# Side-chain replacements in a minibinder against a CheB-type methylesterase domain

The target is the CheB-type methylesterase domain of protein-glutamate methylesterase/protein-glutamine glutaminase 2 from Cupriavidus pinatubonensis.

Target sequence: LLSTEKLIILGASTGGTEAIKDFLMPLPPDSPAVLIVQHMPAGFTRSFAQRLDGLCRITVKEAEHGERVLPGYAYIAPGDSHLRLARSGANYVAHLSQEAPVNRHRPSVDVLFDSAAEHGGKNVIGVILTGMGKDGAKGMLRMREAGAYNLAQDESTCIVFGMPKEAIAAGGVHEVVPLHSMTQRVMARLATY

Starting minibinder, 63 residues: MTIQEYVEKEISEIIKSDNPKLREAGLQILDVYKFFMGTAKGEEQAQQDLEIFASVIEKNLAQ

The predicted pose of the binder on its target:
Amino acid sequence: LLSTEKLIILGASTGGTEAIKDFLMPLPPDSPAVLIVQHMPAGFTRSFAQRLDGLCRITVKEAEHGERVLPGYAYIAPGDSHLRLARSGANYVAHLSQEAPVNRHRPSVDVLFDSAAEHGGKNVIGVILTGMGKDGAKGMLRMREAGAYNLAQDESTCIVFGMPKEAIAAGGVHEVVPLHSMTQRVMARLATY
Amino acid sequence: MTIQEYVEKEISEIIKSDNPKLREAGLQILDVYKFFMGTAKGEEQAQQDLEIFASVIEKNLAQ
Repeated sequence: LLSTEKLIILGASTGGTEAIKDFLMPLPPDSPAVLIVQHMPAGFTRSFAQRLDGLCRITVKEAEHGERVLPGYAYIAPGDSHLRLARSGANYVAHLSQEAPVNRHRPSVDVLFDSAAEHGGKNVIGVILTGMGKDGAKGMLRMREAGAYNLAQDESTCIVFGMPKEAIAAGGVHEVVPLHSMTQRVMARLATY
Repeated sequence: MTIQEYVEKEISEIIKSDNPKLREAGLQILDVYKFFMGTAKGEEQAQQDLEIFASVIEKNLAQ
């Protein structure tokens, strides 16, 4: 399990459903695990994951509390739950909780990103895509400080250049990349380890 | 009015709400709506998706 030690940690909001599809579809079936927060109402997250699973070469599912985080899978935070990266012994696991909203959101991107900074560190490649507001900006800086390598979607391809803009301004971003190149850039970075 | 026309009309009205929490929910629903309608395979899948949207819209308006 830990032989695939890299993790992709991703956040998105407005315009994010299409952006996440475009990011995930080119990934090969043996890709690192992906953990995803998309700001979305609770009634949709299971169906969103199932639709993506049918479109992608990797397996996409709604995250379950306590399950192992495995390569070849993308885990979508359930609506109305916070998703965190956690550890259980030598394993990475998904942790779900229903604490208060953060940045007015549950799931919150900052909650996921902060947990990745704490538990993933240099194993993390962080990605922030189109979205309104600033959720994820502080967490992306914390991931950078912990050794992660972070990419943000560029202005020209965002539906809303909010969350990526705020992450760039906070100083947490290494690369700014158009959506259509994002997966290739992440895979190129993965090849350097 | 078709279910699709109903859903689109209701999403449009939610987005124009004076309530900022409702506007944000409407924008989130719109994003999901575009995704599902753009990826549905055939009319049966699209109809099932639309029924889910009608249900979620009712819950958000009740709150």

All structures and changes in binding described here are computed predictions, not laboratory measurements.

## 1. V56M

The first variant carries V56M in helix 3 of the binder, where valine rests against target F44. It ranks lower than the starting design. Methionine extends to target G43 and S47, and other contacts shift, with binder F36 leaving target F48. The longer side chain probably disturbs the fit of its neighbours.

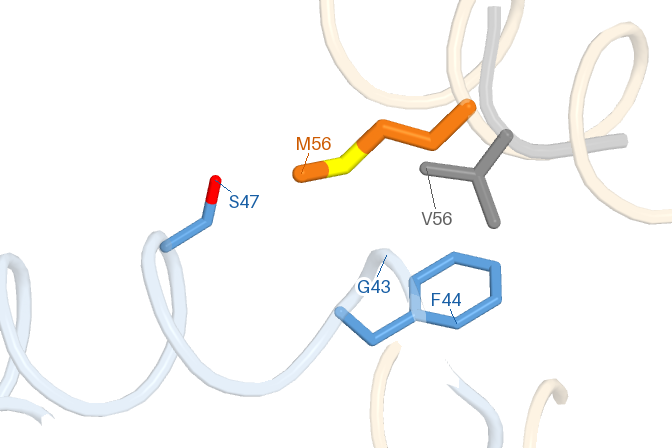
V56M near target G43, F44 and S47, with the old binder laid onto the new pose, the old side chain gray, the new one orange and target residues blue. Only one of the repeated predictions is pictured each time, with dashes for its possible hydrogen bonds; the discussion ignores those that don't recur across predictions.

## 2. T39D

T39D replaces a helix 2 threonine that hydrogen-bonds to target R51 and touches target L55. Predicted binding is reduced relative to the starting design. Aspartate forms a salt bridge with R51 but gives up L55, and the backbone of binder F36 loses its hydrogen bond to R51. Binder K41 also comes close to that like-charged arginine. These costs appear to outweigh the new ion pair.

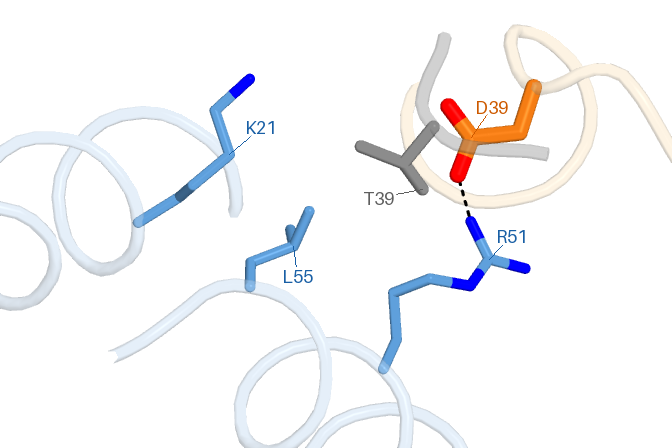
T39D with target K21, R51 and L55.

## 3. F53I

In helix 3, F53I exchanges an aromatic ring lying against target F44 for a smaller, branched side chain. Predicted binding is improved, and this variant becomes the best design so far. Isoleucine touches the same F44, so the contacts alone do not explain the gain. A compact hydrophobic group may simply fit more easily beside the target's ring.

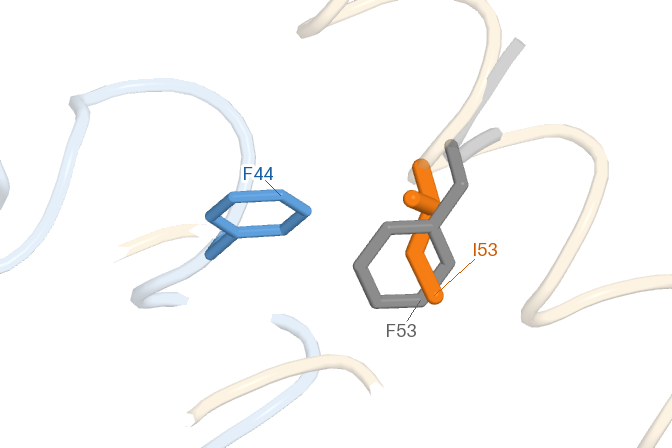
F53I beside target F44.

## 4. Q28N

Q28N shortens a helix 2 glutamine that contacts target P41. The variant ranks lower than the best design so far. Asparagine loses P41 and only grazes target T14, while binder I29 parts from target F44 and binder D31 loses a hydrogen bond to target G15. Contact with the proline may help to keep this helix seated.

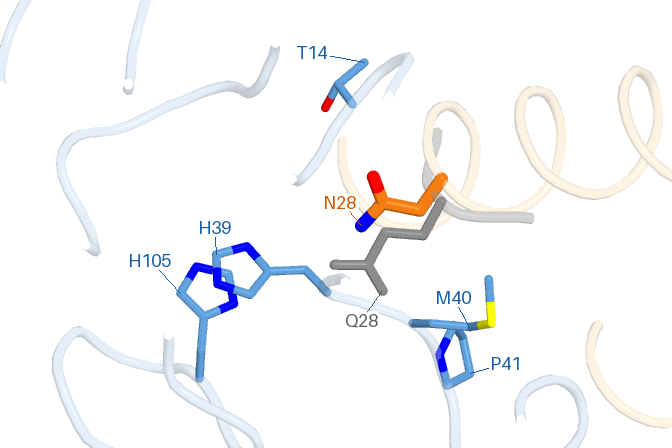
Q28N among target T14, H39, M40, P41 and H105.

## 5. D31N

D31N removes the charge from a helix 2 aspartate that hydrogen-bonds to the backbone of target G15 and T17 and to the T17 side chain. Predicted affinity is far lower. The binder can no longer be placed reliably on the target, so its new contacts cannot be interpreted. One possible reason is that a carboxylate accepts hydrogen bonds through both oxygens, whereas the similarly shaped amide puts a donor in place of one.

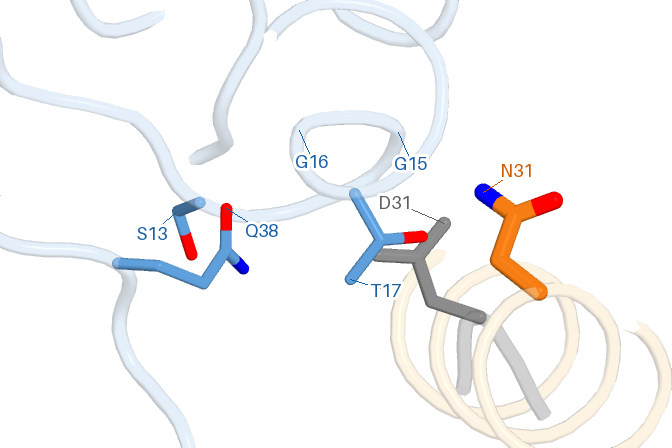
D31N with target S13, G15, G16, T17 and Q38.

## 6. N60I

The replacement N60I falls near the end of helix 3, where asparagine has no consistent partner on the target. It is expected to enhance affinity slightly and is carried forward with F53I. Isoleucine reaches target P41, and binder Q28 gains contact with target M40. Covering the nonpolar proline ring plausibly extends the hydrophobic interface a little.

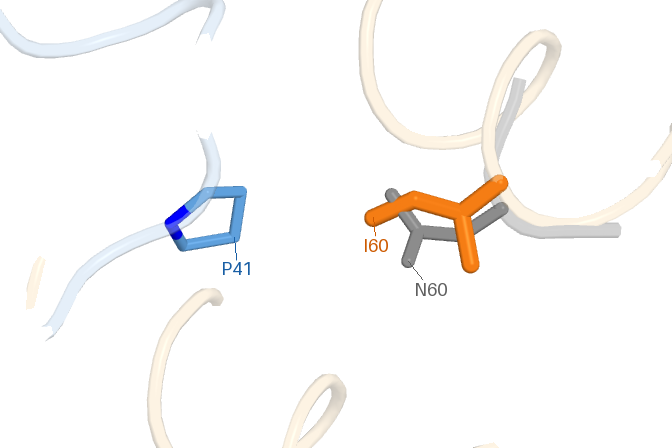
N60I beside target P41.

## 7. E24V

E24V removes a helix 2 glutamate that forms a salt bridge with target R104. Predicted binding is essentially unchanged, and the best design so far keeps E24. Valine makes no lasting contact with the target, while binder Q28 picks up target H39. The salt bridge seems to contribute little, as is common for ion pairs exposed to water.

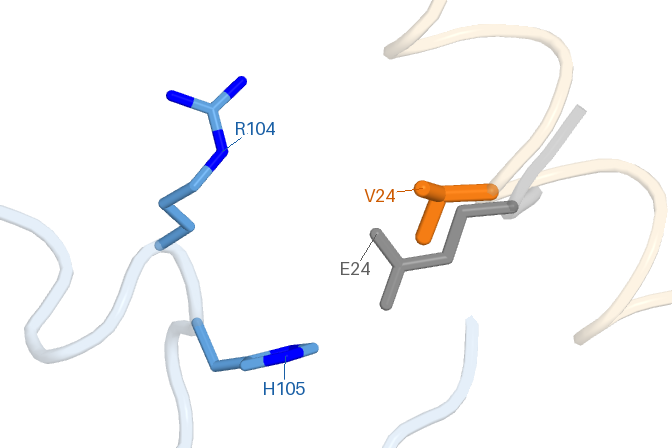
E24V with target R104 and H105.

## 8. K9M and E24V

This variant combines K9M, at a helix 1 lysine that does not engage the target, with E24V, at the partner of target R104. It ranks about level with the best design so far, and neither replacement is kept. Neither new side chain settles against the target, which suggests that added hydrophobicity offers little without a surface to cover.

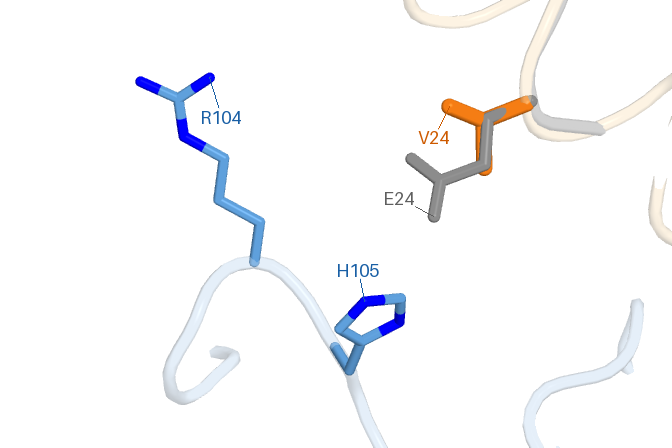
E24V in the double variant, with target R104 and H105.

## 9. E24Y and I53V

E24Y replaces the glutamate paired with target R104, while I53V trims the isoleucine next to target F44. The pair is predicted to be tolerated, without advantage, and is not adopted. Tyrosine hydrogen-bonds to target S13 and lies against target H105 and M132, and valine still reaches F44. Both replacements may be neutral, or their effects may cancel.

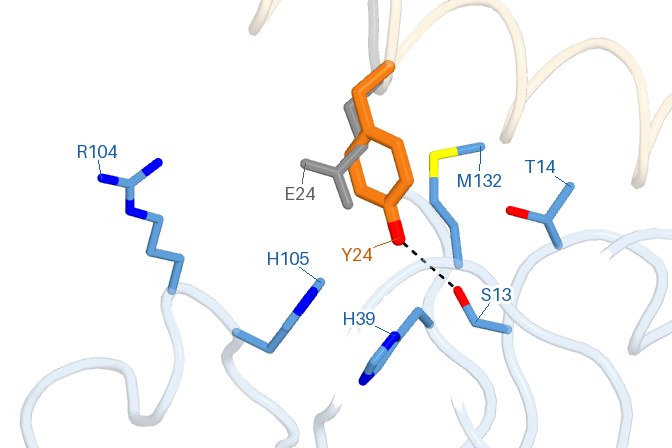
E24Y among target S13, T14, H39, R104, H105 and M132.

## 10. E24I

With E24I, a branched hydrophobic residue takes the place of the glutamate that bridges to target R104. Predicted affinity stays about the same, so E24 remains. Like valine, isoleucine finds no stable partner on the target, again implying that the ion pair is dispensable.

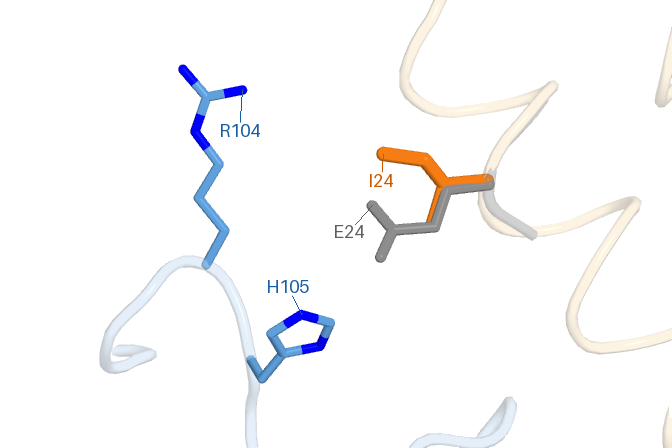
E24I with target R104 and H105.

## 11. Q45Y and I53W

Q45Y and I53W introduce aromatic rings into helix 3, where the glutamine touches target R51 and the isoleucine target F44. Together they are predicted to be severely damaging. Each ring keeps its predecessor's partner, but binder I29 loses F44, and a backbone hydrogen bond to R51 moves from binder F36 to A40. Crowding by tryptophan would agree with the earlier preference for isoleucine over phenylalanine, although its effect cannot be separated from that of the tyrosine.

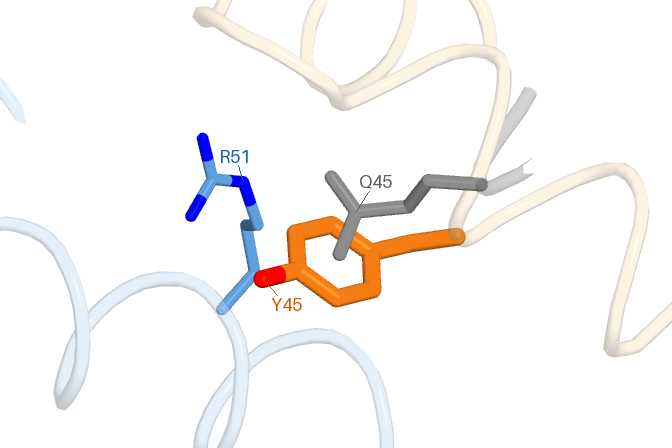
Q45Y beside target R51.

## 12. E24W

E24W places the largest side chain where glutamate pairs with target R104. The ranking hardly moves, and the replacement is not retained. Tryptophan lies against target H39 and H105, while binder Q28 and V32 both lose target M40. Given the other variants at position 24, this part of the interface seems to accept varied chemistry without rewarding it.

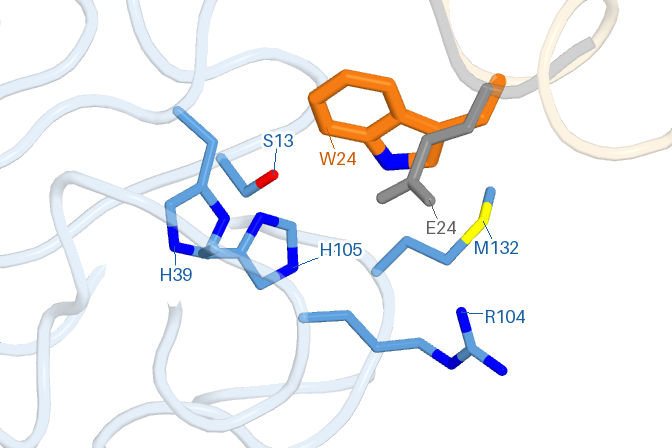
E24W among target S13, H39, R104, H105 and M132.

## 13. Q28T

Q28T substitutes a short, branched residue for the glutamine that now touches target M40 and P41. Predicted binding is effectively unchanged, and Q28 stays. Threonine holds on to P41, although both it and binder V32 lack contact with M40. Since asparagine loses P41 and ranks lower, the proline may be the more important partner.

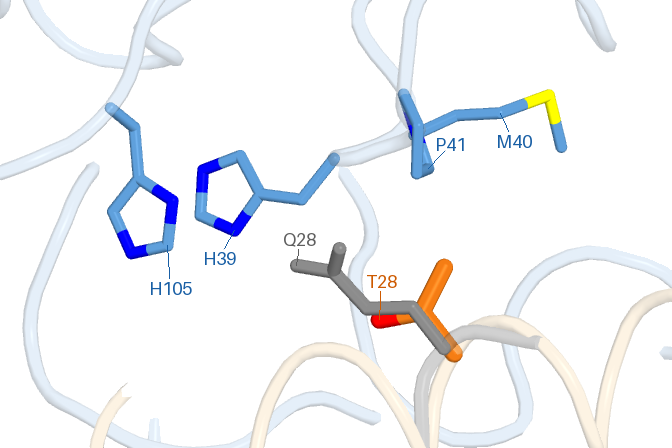
Q28T with target H39, M40, P41 and H105.

## 14. D31Y

D31Y puts an aromatic ring in place of the aspartate hydrogen-bonded to target G15 and T17. The replacement is predicted to be tolerated, with no gain, and is not carried forward. The side-chain hydrogen bonds disappear, but tyrosine keeps its backbone bond to T17 and spreads over target T14, G15 and I159. This packing may provide compensation that asparagine cannot, so a negative charge is apparently not obligatory here.

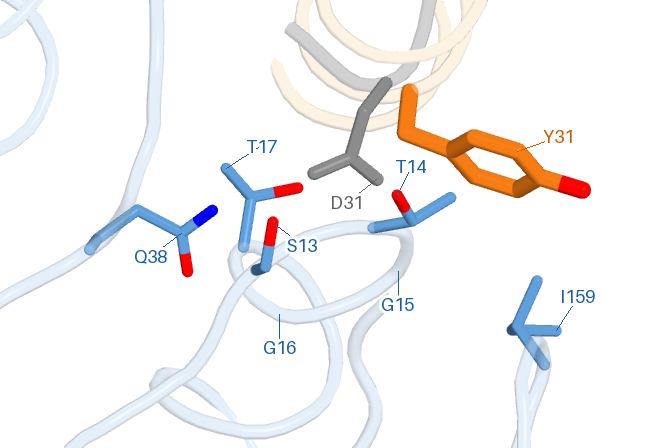
D31Y among target S13, T14, G15, G16, T17, Q38 and I159.

## 15. I29M

In helix 2, I29M changes an isoleucine that sits against target F44. It is expected to reduce affinity. Methionine retains F44 and adds target P41, but binder D31 loses hydrogen bonds to target G15 and T17. The longer side chain may displace the helix enough to weaken this polar anchor.

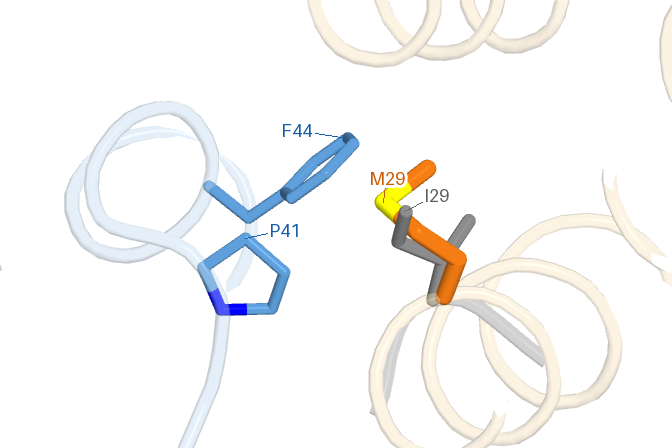
I29M with target P41 and F44.

## 16. V56L

V56L enlarges the valine that, in the best design so far, meets target G43 and F44. Predicted affinity is lower. Leucine has the same partners, yet binder I52 loses F44 and binder D31 its hydrogen bond to target G15. Taken with V56M, this suggests that there is little room for anything larger than valine.

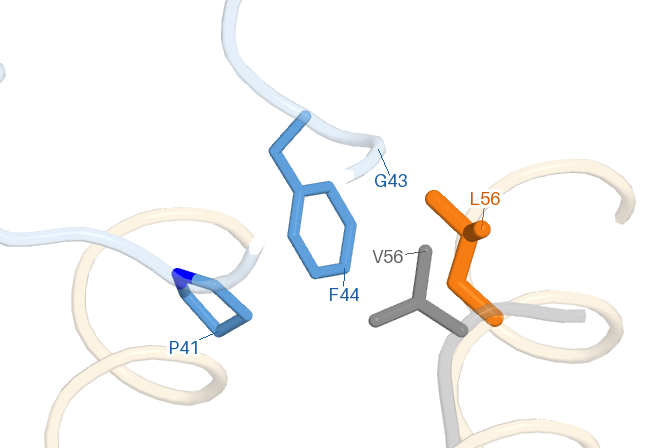
V56L with target P41, G43 and F44.

## 17. D49W

D49W replaces the helix 3 aspartate that forms a salt bridge with target R51. Predicted binding is greatly reduced. Tryptophan touches target S47 instead, and helix 2 is also affected, with binder I29 losing target F44 and binder D31 its bond to target G15. Both the missing charge and the added bulk may contribute, particularly as several binder residues converge on R51.

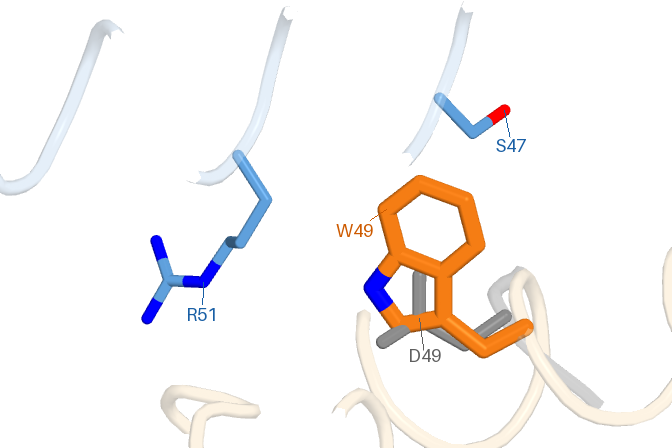
D49W with target S47 and R51.

## 18. I60L

I60L swaps the isoleucine on target P41 for its isomer. The variant ranks about the same as the best design so far, which keeps I60. Leucine makes no persistent target contact, but binder V56 trades target G43 for P41. Continued coverage of the proline could explain why so little changes.

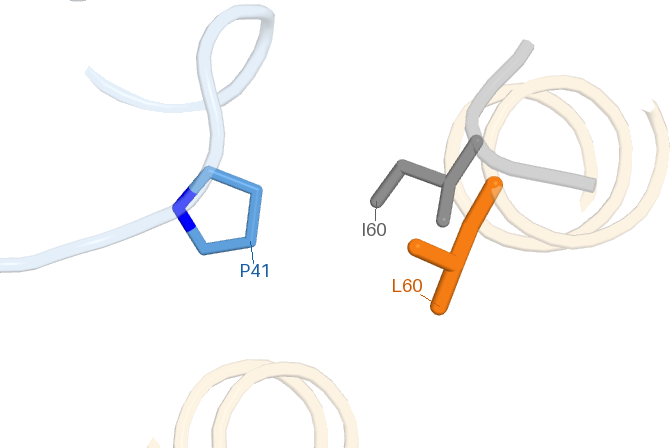
I60L beside target P41.

## 19. I29T and I52L

I29T in helix 2 and I52L in helix 3 alter two binder isoleucines that both contact target F44. The variant ranks slightly higher and becomes the best design so far. Threonine and leucine each retain F44, so the contacts offer no clear explanation. A subtly better fit around the ring is possible, but neither replacement can be credited alone.

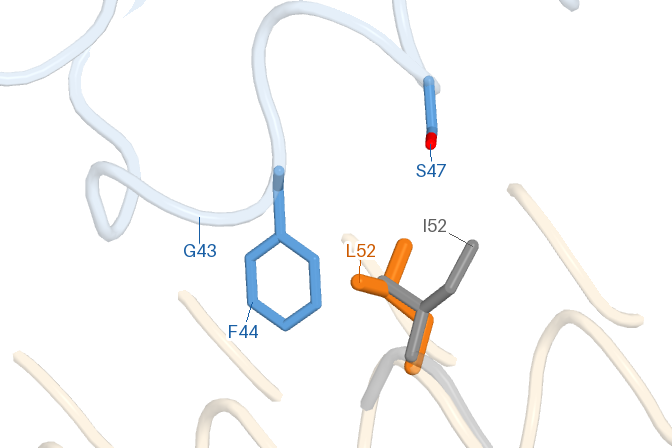
I52L with target G43, F44 and S47.

## The best design overall

The highest-ranked variant combines I29T, I52L, F53I and N60I. It ranks far higher than the starting design, and its interface is predicted with confidence.

Final sequence: MTIQEYVEKEISEIIKSDNPKLREAGLQTLDVYKFFMGTAKGEEQAQQDLELIASVIEKILAQ

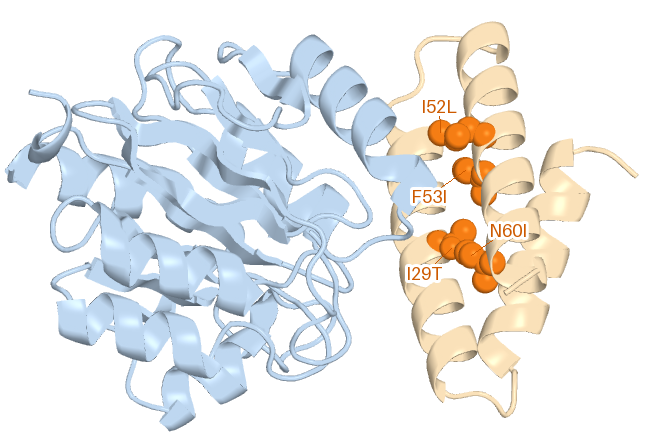
The final complex, with the target pale blue, the binder pale orange and the side chains that differ from the start as orange spheres.

## What this target wants from a binder

The predictions favor compact, mostly nonpolar side chains around target F44, supplied by binder T29, V32, L52, I53 and V56. Next to this cluster, binder Q28 and I60 cover target P41, with threonine tolerated at 28 and leucine at 60. Binder F35 and F36 lie against target F48 and R51, and binder L27 against target M132, although no variant tests these three positions.

Two polar sites complete the modelled interface. Binder D31 hydrogen-bonds to the backbone of target G15, G16 and T17, where tyrosine is a tolerated alternative. At target R51, the favored arrangement is a salt bridge from binder D49 and a neutral hydrogen bond from binder T39. Binder position 24, by contrast, accepts every residue tried.

The predictions argue against longer side chains at binder positions 29 and 56, asparagine at 28 and aspartate at 39, and most strongly against D31N, D49W and the combination of Q45Y with I53W. Overall, they favor side chains that fit closely around target F44 and P41 without disturbing either polar site.